# Substitutions in a minibinder against signal peptidase I

The target was signal peptidase I from Actinomycetota.

Target sequence: MSKFGRFGLVAVAGESMEPTFLNGDWLLVIWGAALKATNAVVIEREDRPGVFLVKRITRIENGKYWVEGDNKNRSTDSRTWGTLDEKEIVARVILRVRKGR

Starting binder sequence: SNNRSSMRVDDDSNVIIAASENHAAVAVYDDDEREIIVALVEVDDDDVTVEFRRVDLGGSLDGATVTLYYDPDTDTFVLDVLTDNGLYRYVF

Folding the sequences together gives this model.
């Protein structure tokens, strides 16, 4: 994970965001951006520091964020963890860059 | 500071970025089309605009060195492509 001012580059690992993002895709992100439902985001759960995952905010309730991978059958997400705090949503995805395609 | 990056086209690294506070450029080599794709990103109050540019030198760029940086004096991004045939500069 690389940071360039407000921007970052994150590599996608795994299958949880298929078909939207594939393993090996690069994502341009904005750190600390305003968030709304439907945004794809980078999360860092408080109980797993240093572990970054890409998920989608599917709803926001009472200042808490429910996130799921786009590949529902291959994602561990809020269906297991419950809601996340805003501080656990570290960046918003703004652009996918895929080598060779 | 971190507003300049480079890659060799045939290395494992295939994405480079340069940024200012509210602007970024991201460059990637598209091996299938044999061109460099540059995404120009502007952020205004969390609104995001993205434009794309394609850089096609008419052939494979294997072995080329691609450098991307932000020039604050002109508020532009500069893409330098160093090949066996010379240096090609693109300004966005």
């Amino acid at each position: 994970m690389s940071k360039f001012g407000r921007f970052g580059l994150v590599a996608v690992a795994g299958e949880s965001m298929e078909p939207t993002f594939l393993n090996g895709d690069w994502l341009l992100v904005i750190w600390g951006a305003a968030l709304k439902a439907t945004n794809a985001v980078v999360i860092e759960r408080e109980d797993r520091p240093g572990v970054f995952l890409v998920k989608r905010i599917t709803r926001i309730e009472n200042g808490k964020y429910w996130v799921e991978g786009d590949n529902k059958n291959r994602s561990t997400d809020s269906r297991t963890w419950g809601t996340l705090d805003e501080k656990e949503i570290v960046a918003r995805v703004i652009l996918r860059v895929r080598k060779g395609r | 500071s971190n507003n300049r990056s480079s890659m060799r086209v045939d290395d494992d690294s295939n994405v480079i970025i340069a940024a200012s506070e509210n602007h970024a450029a991201v460059a990637v080599y598209d091996d299938d089309e044999r061109e460099i794709i540059v995404a120009l990103v502007e952020v205004d109050d969390d609104d995001v605009t993205v434009e794309f540019r394609r850089v096609d030198l008419g052939g494979s760029l294997d072995g080329a060195t691609v450098t991307l940086y932000y020039d604050p004096d002109t508020d532009t991004f500069v893409l330098d492509v160093l090949t066996d045939n010379g240096l090609y500069r693109y300004v966005f």

All structures and the effects of all substitutions were inferred from computational predictions rather than measured.

## Trial 1

Ile17Leu, Ala24Val and Val48Tyr altered three strands of the starting binder. Ile17 had rested against target Phe4 and Leu9, Ala24 against target Phe7, and Val48 against target Ile94. Checked in silico, the combination looked like a downgrade, and the starting design remained the current lead. The variant could not be placed reliably on the target, so its contacts offered no explanation.

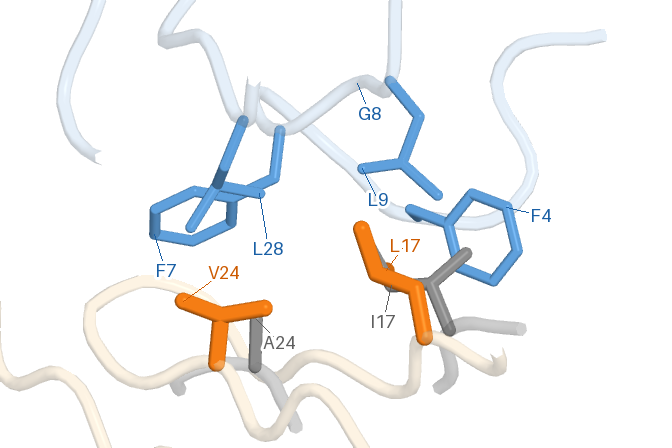
Ile17Leu and Ala24Val, with old side chains in gray, new ones in orange, and target Phe4, Phe7, Gly8, Leu9 and Leu28 in blue. Here and below, any dashes link polar atoms that lie close in one sampled model; the discussion ignores those that don't recur across predictions.

## Trial 2

Ile17Leu was next made alone, at the position facing target Phe4 and Leu9. Introduced into this binder, it was predicted to be neutral and was not kept. The binder shifted, and leucine additionally reached target Phe7, Gly8 and Leu28, without evident benefit. The loss in trial 1 therefore probably involved at least one of the other two substitutions.

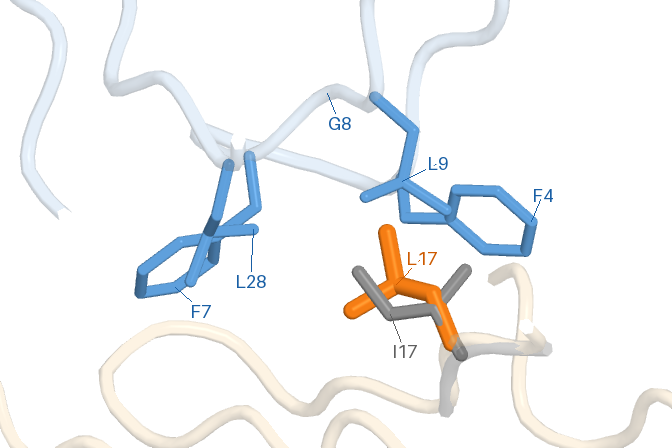
Ile17Leu among target Phe4, Phe7, Gly8, Leu9 and Leu28.

## Trial 3

Ile17Phe and Ala24Met enlarged two side chains that had together covered target Phe4, Phe7 and Leu9. Swapping them in was expected to leave a weaker binder, and both were dropped. No dependable binding arrangement emerged. Two bulky groups may have crowded the same hydrophobic patch.

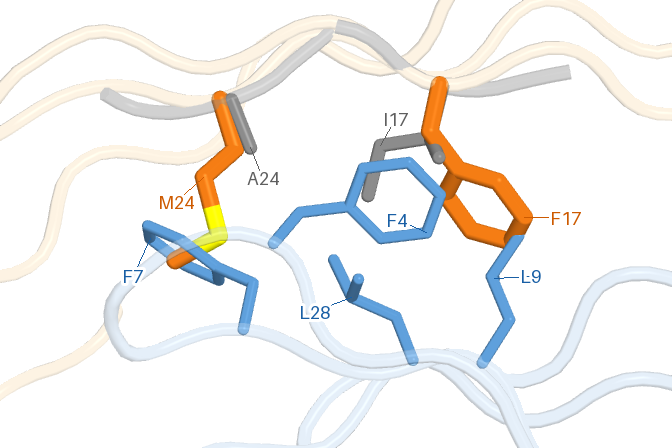
Ile17Phe and Ala24Met, laid onto the earlier pose, with target Phe4, Phe7, Leu9 and Leu28.

## Trial 4

Asn14Ile replaced a loop residue that hydrogen-bonded to target Trp26 and lay against target Lys99. In silico, the substitution looked like a wash, and the current lead stood. Isoleucine, whose side chain cannot hydrogen-bond, made no persistent target contact, suggesting that the asparagine's interactions had contributed little.

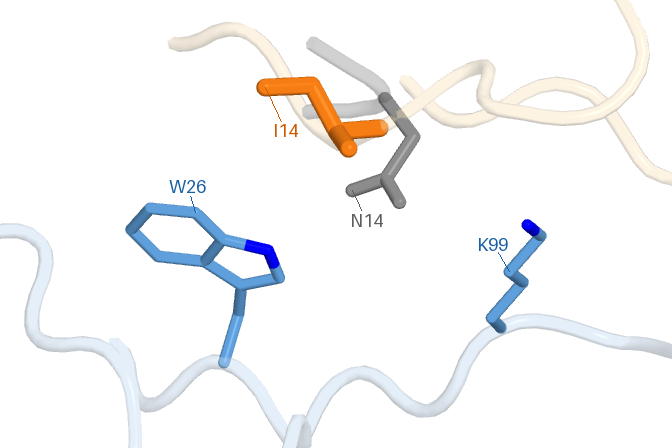
Asn14Ile beside target Trp26 and Lys99.

## Trial 5

Asp11Glu lengthened a loop residue that grazed target Lys99, while Phe52Tyr added a hydroxyl to a strand residue that grazed target Leu95. Introduced together, they were computed to be neutral for binding and were set aside. Glu11 had no lasting contact, and Tyr52 stayed marginal, consistent with peripheral roles. The binder shifted, bringing its Val9 onto target Trp26.

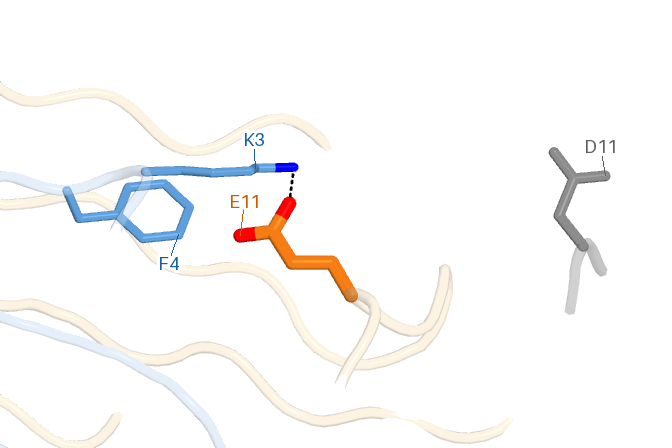
Asp11Glu, with the old binder laid onto the new pose, shown with target Lys3 and Phe4.

## Trial 6

Asn22Val and Asp31Tyr changed two binder loops. Asn22 had brushed target Arg6 and Phe7, whereas Asp31 had no regular partner. Swapping in the pair was predicted to leave an equally good binder, so neither was retained. Val22 still brushed target Phe7, Tyr31 met target Arg101, and binder Val26 gained contact with target Val97. The added packing apparently brought no net advantage.

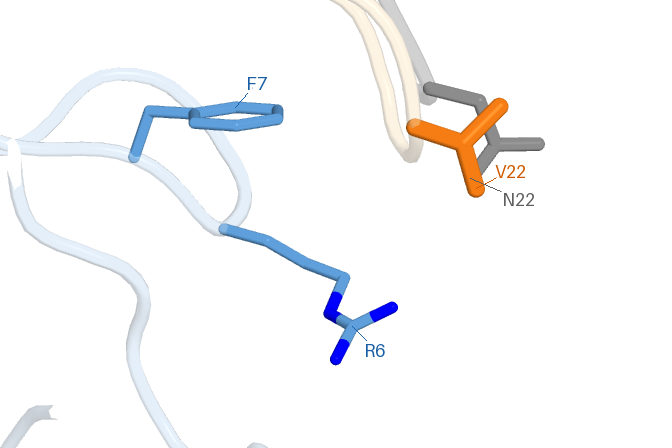
Asn22Val near target Arg6 and Phe7.

## Trial 7

Val15Ser, Ile17Val and Glu21Gly each reduced a side chain. Loop residue Val15 had leaned on target Trp26, Ile17 had met target Phe4 and Leu9, and loop residue Glu21 had skimmed target Arg6 and Phe7. Checked computationally, the set looked like a downgrade and was discarded. Its placement was uncertain, leaving lost hydrophobic surface as only a possible cause.

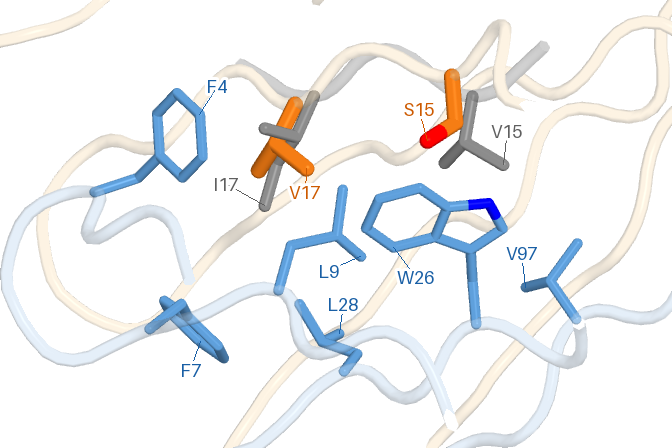
Ile17Val and Val15Ser with target Phe4, Phe7, Leu9, Trp26, Leu28 and Val97.

## Trial 8

Asn14Glu replaced the loop residue that hydrogen-bonded to target Trp26 and touched target Lys99, and Val28Tyr enlarged a strand residue lying on target Val97. Introduced into this binder, the pair was a predicted improvement, and the variant became the current lead. Glu14 only grazed target Lys99, while Tyr28 kept the contact with target Val97. The aromatic ring may have supplied a broader packing surface, although neither substitution was made alone.

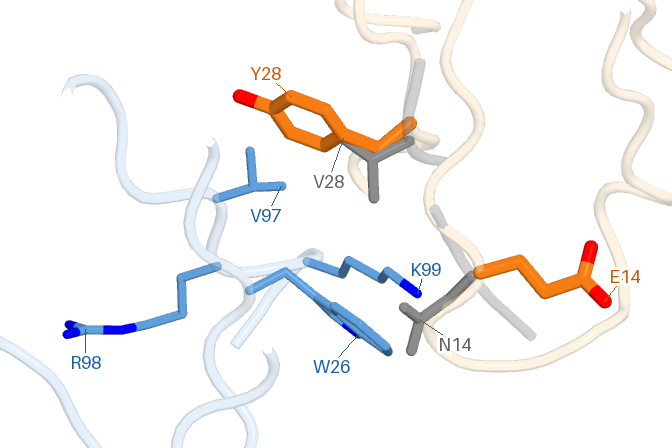
Val28Tyr and Asn14Glu with target Trp26, Val97, Arg98 and Lys99.

## Trial 9

Tyr28Glu exchanged the ring resting on target Val97 for an acidic side chain. Swapping it in was expected to weaken binding, so tyrosine stayed. Glu28 lay against target Arg98 instead, with no salt bridge evident despite their opposite charges. This position probably benefited more from nonpolar packing than from a negative charge.

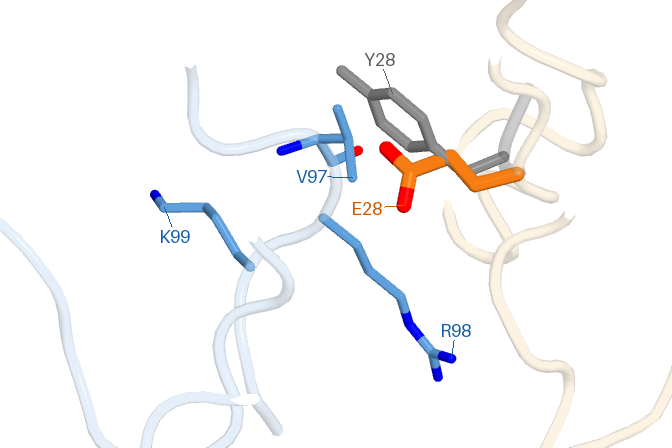
Tyr28Glu beside target Val97, Arg98 and Lys99.

## Trial 10

Ala19Ile and Val43Trp added bulk to two binder strands. Ala19 had lightly touched target Phe4 and Phe7, and Val43 had sat against target Phe7 and Ile30. Checked in silico, the pair looked like a severe downgrade and was rejected. No convincing complex was obtained. There may have been too little room around target Phe7 for one or both larger residues.

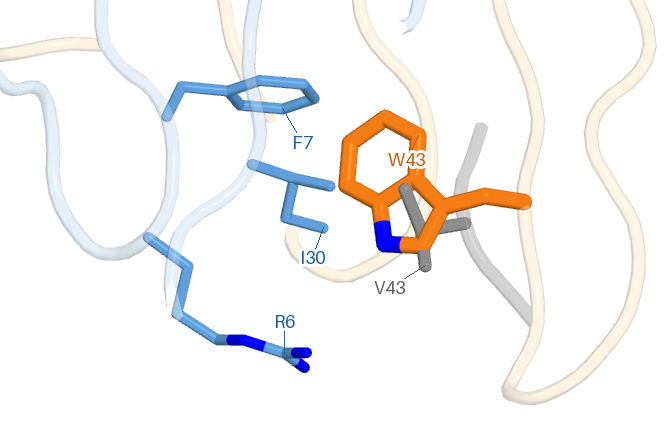
Val43Trp with target Arg6, Phe7 and Ile30.

## Trial 11

Val15Pro altered a loop residue that by then contacted target Leu9, Trp26, Val97 and Lys99. Introduced alone, it improved predicted binding and was carried into the current lead. Proline kept all of these contacts except Lys99, and neighboring binder Glu14 settled against target Trp26. Because its ring restricts the backbone, proline may have held the loop in a shape suited to this surface.

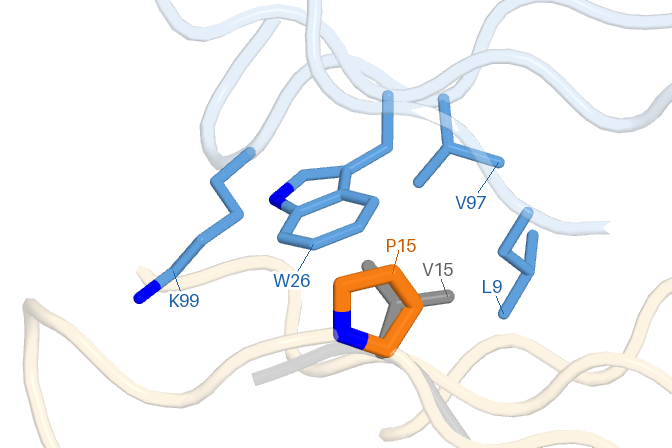
Val15Pro among target Leu9, Trp26, Val97 and Lys99.

## Trial 12

Asp12Ala, Ala24Gln and Val43Ser came together. Loop residue Asp12 had skimmed target Lys99, Ala24 had met target Phe7, and Val43 had met target Phe7 and Ile30. Swapping in all three was predicted to leave a much weaker binder, and none was kept. The binding geometry was unresolved. Polar groups facing target Phe7 would plausibly have been costly, since burial removes their hydrogen bonds to water.

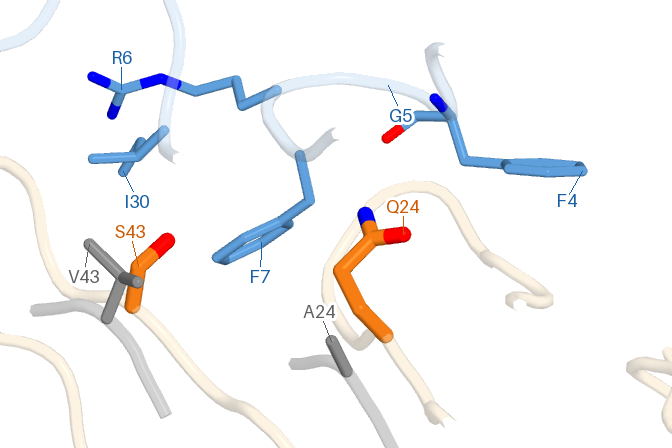
Val43Ser and Ala24Gln with target Phe4, Gly5, Arg6, Phe7 and Ile30.

## Trial 13

Asp12Glu and His23Asn changed a loop residue and a strand residue in faint contact with target Lys99 and Phe7, respectively. By computation, the pair looked like a wash, leaving the current lead unchanged. Both new residues kept those faint contacts, as might be expected for polar exchanges at the rim of an interface.

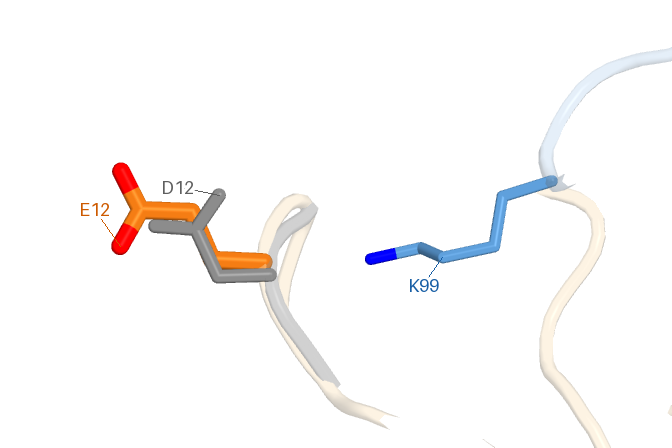
Asp12Glu near target Lys99.

## Trial 14

Ser1Tyr and Ser20Val replaced loop serines that just reached target Lys3 and Phe7, respectively. Introduced into the current lead, they were modelled as neutral and were not adopted. Neither new side chain engaged the target consistently. Binder Ser13 lost its backbone hydrogen bond to target Lys99, which therefore seemed dispensable.

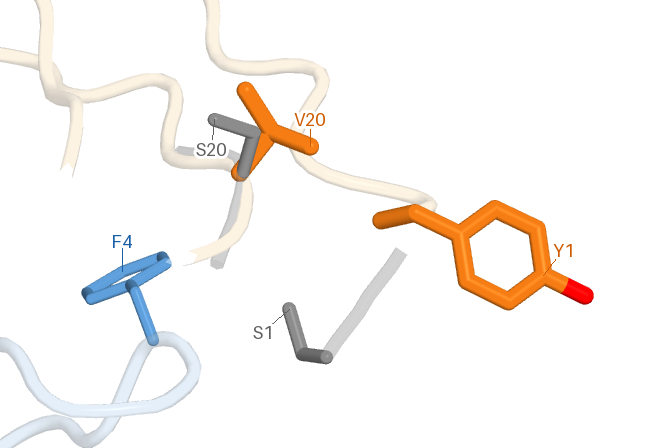
Ser20Val and Ser1Tyr shown with target Phe4.

## Trial 15

Ser5Phe enlarged a strand residue that grazed target Phe4, and Pro15Leu replaced the proline lying on target Leu9, Trp26 and Val97. The exchange was expected to yield a weaker binder and was dropped. Phe5 packed against target Phe4, while Leu15 traded target Leu9 for Lys99. Binder Glu14 left target Trp26, and binder Asp46 lost a backbone hydrogen bond to target Arg92. A less constrained loop would fit trial 11, though Phe5 might also have contributed.

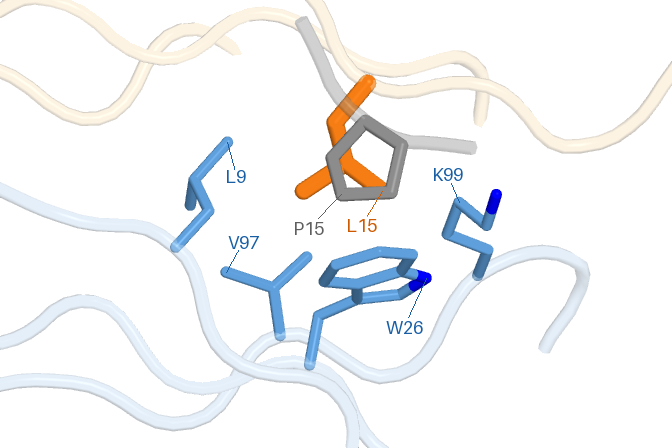
Pro15Leu with target Leu9, Trp26, Val97 and Lys99.

## Trial 16

Ile17Leu returned, this time with Ala39Ile. Ile17 had contacted target Phe4 and Leu9, and strand residue Ala39 had scarcely reached target Leu95. Checked in silico, the pair looked like an upgrade, and this variant became the current lead.

The binder shifted, with Leu17 adding target Phe7 and Gly8, and Ile39 covering target Val97 in place of binder Pro15 and Tyr28. Pro15 met target Arg98, binder Ser13 moved its backbone hydrogen bond from target Lys99 to Arg98, and binder Asp11 formed one with target Arg101. Since Ile17Leu alone had been neutral, the longer reach of Ile39 may have mattered, but it was not tested separately and the background had changed.

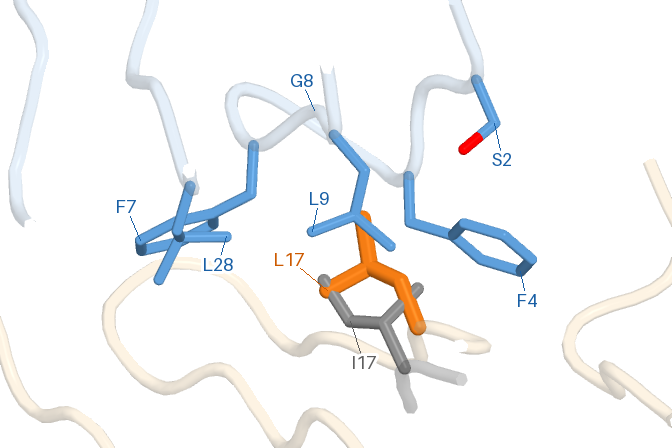
Ile17Leu with target Ser2, Phe4, Phe7, Gly8, Leu9 and Leu28.

## Trial 17

Leu17Gly, Ala24Val and Phe52Tyr were combined. Leu17 had spanned target Phe4, Phe7, Gly8 and Leu9, Ala24 had touched target Phe7, and Phe52 had no stable contact. Introduced together, they were a predicted improvement, and all three entered the current lead.

Gly17 only brushed target Phe4 and Leu9, Val24 reached target Phe4, Phe7 and Leu28, and Tyr52 remained unengaged. Binder Val41 gained target Leu95, while binder Val43 lost target Ile30, and backbone hydrogen bonds to target Arg92 and Arg101 disappeared. Glycine may have made room for Val24, which had accompanied Leu17 and Tyr48 in the poorer variant of trial 1, but the individual effects were not separated.

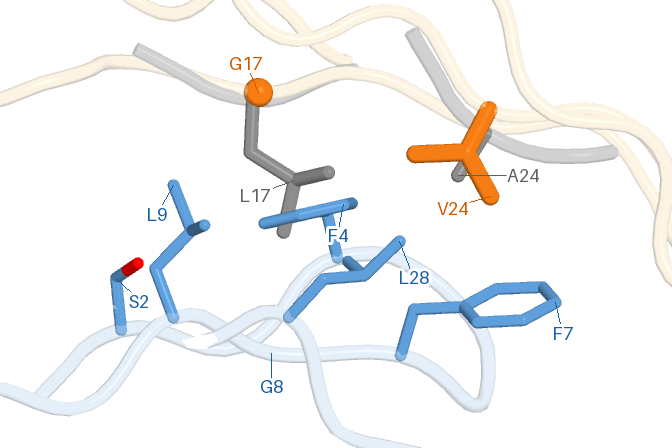
Leu17Gly and Ala24Val with target Ser2, Phe4, Phe7, Gly8, Leu9 and Leu28.

## Trial 18

Gly17Val restored a side chain where glycine had brushed target Phe4 and Leu9, and Ile39Asp placed a charge where isoleucine had covered target Val97. Swapping them in was predicted to leave a far weaker binder, so the current lead stood.

Val17 lay against target Phe4 and Leu9, and Asp39 against target Leu95. Binder Ala19 and Val24 both lost target Phe4, although binder Pro15 and Tyr28 regained target Leu9 and Val97, respectively. A carboxylate on a nonpolar surface, competition for target Phe4, or both could have explained the decline.

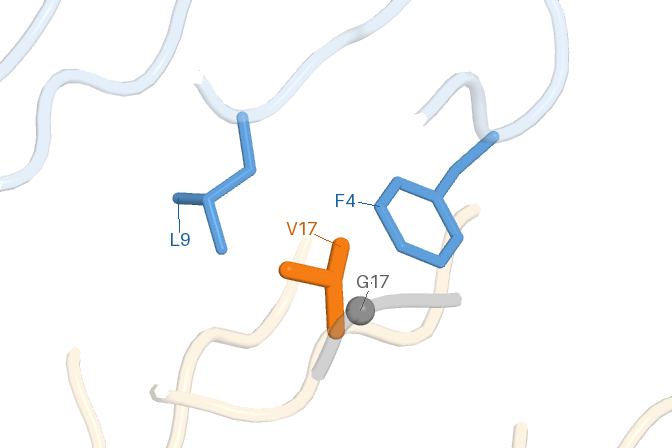
Gly17Val beside target Phe4 and Leu9.

## The final design

The variant from trial 17 was the best overall, with predicted binding far better than that of the starting design. It carried Asn14Glu, Val15Pro, Ile17Gly, Ala24Val, Val28Tyr, Ala39Ile and Phe52Tyr.

Final binder sequence: SNNRSSMRVDDDSEPIGAASENHVAVAYYDDDEREIIVILVEVDDDDVTVEYRRVDLGGSLDGATVTLYYDPDTDTFVLDVLTDNGLYRYVF

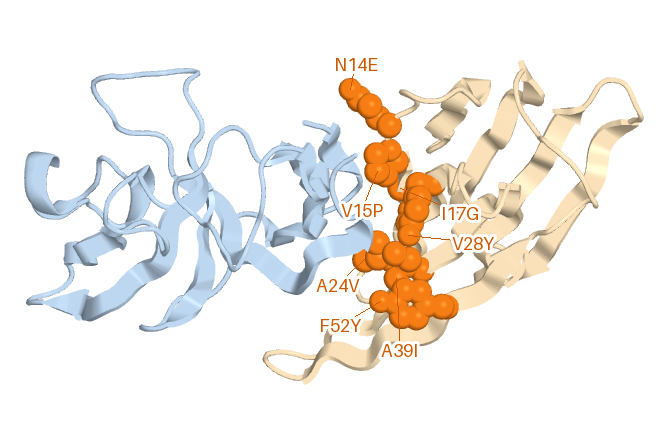
The final complex, with the target in pale blue, the binder in pale orange, and side chains that differ from the start as orange spheres.

## What the predictions favored

The predictions favored compact hydrophobic side chains on the binder's strands. Ala19, Val24 and Val43 surrounded target Phe7, with the first two also meeting target Phe4. Binder Val26, Ile39, Val41, Val48 and Val50 together covered target Leu9, Leu28, Ile94, Leu95 and Val97. Positions 17 and 24 seemed best chosen jointly, with glycine accompanying valine in the best design.

Beside this core, the predictions favored proline at binder position 15, against target Trp26 and Arg98, and tyrosine over glutamate at position 28. Polar contacts came from the binder's loops: Glu21 and Asp46 formed salt bridges with target Arg6 and Lys36, respectively, Asn22 hydrogen-bonded to target Arg6, and Ser13 made a backbone hydrogen bond to target Arg98.

The changes to avoid, inferred mostly from combined substitutions, were bulky or polar side chains on the strands around target Phe7, removal of binder Pro15, and acidic residues at binder positions 28 and 39.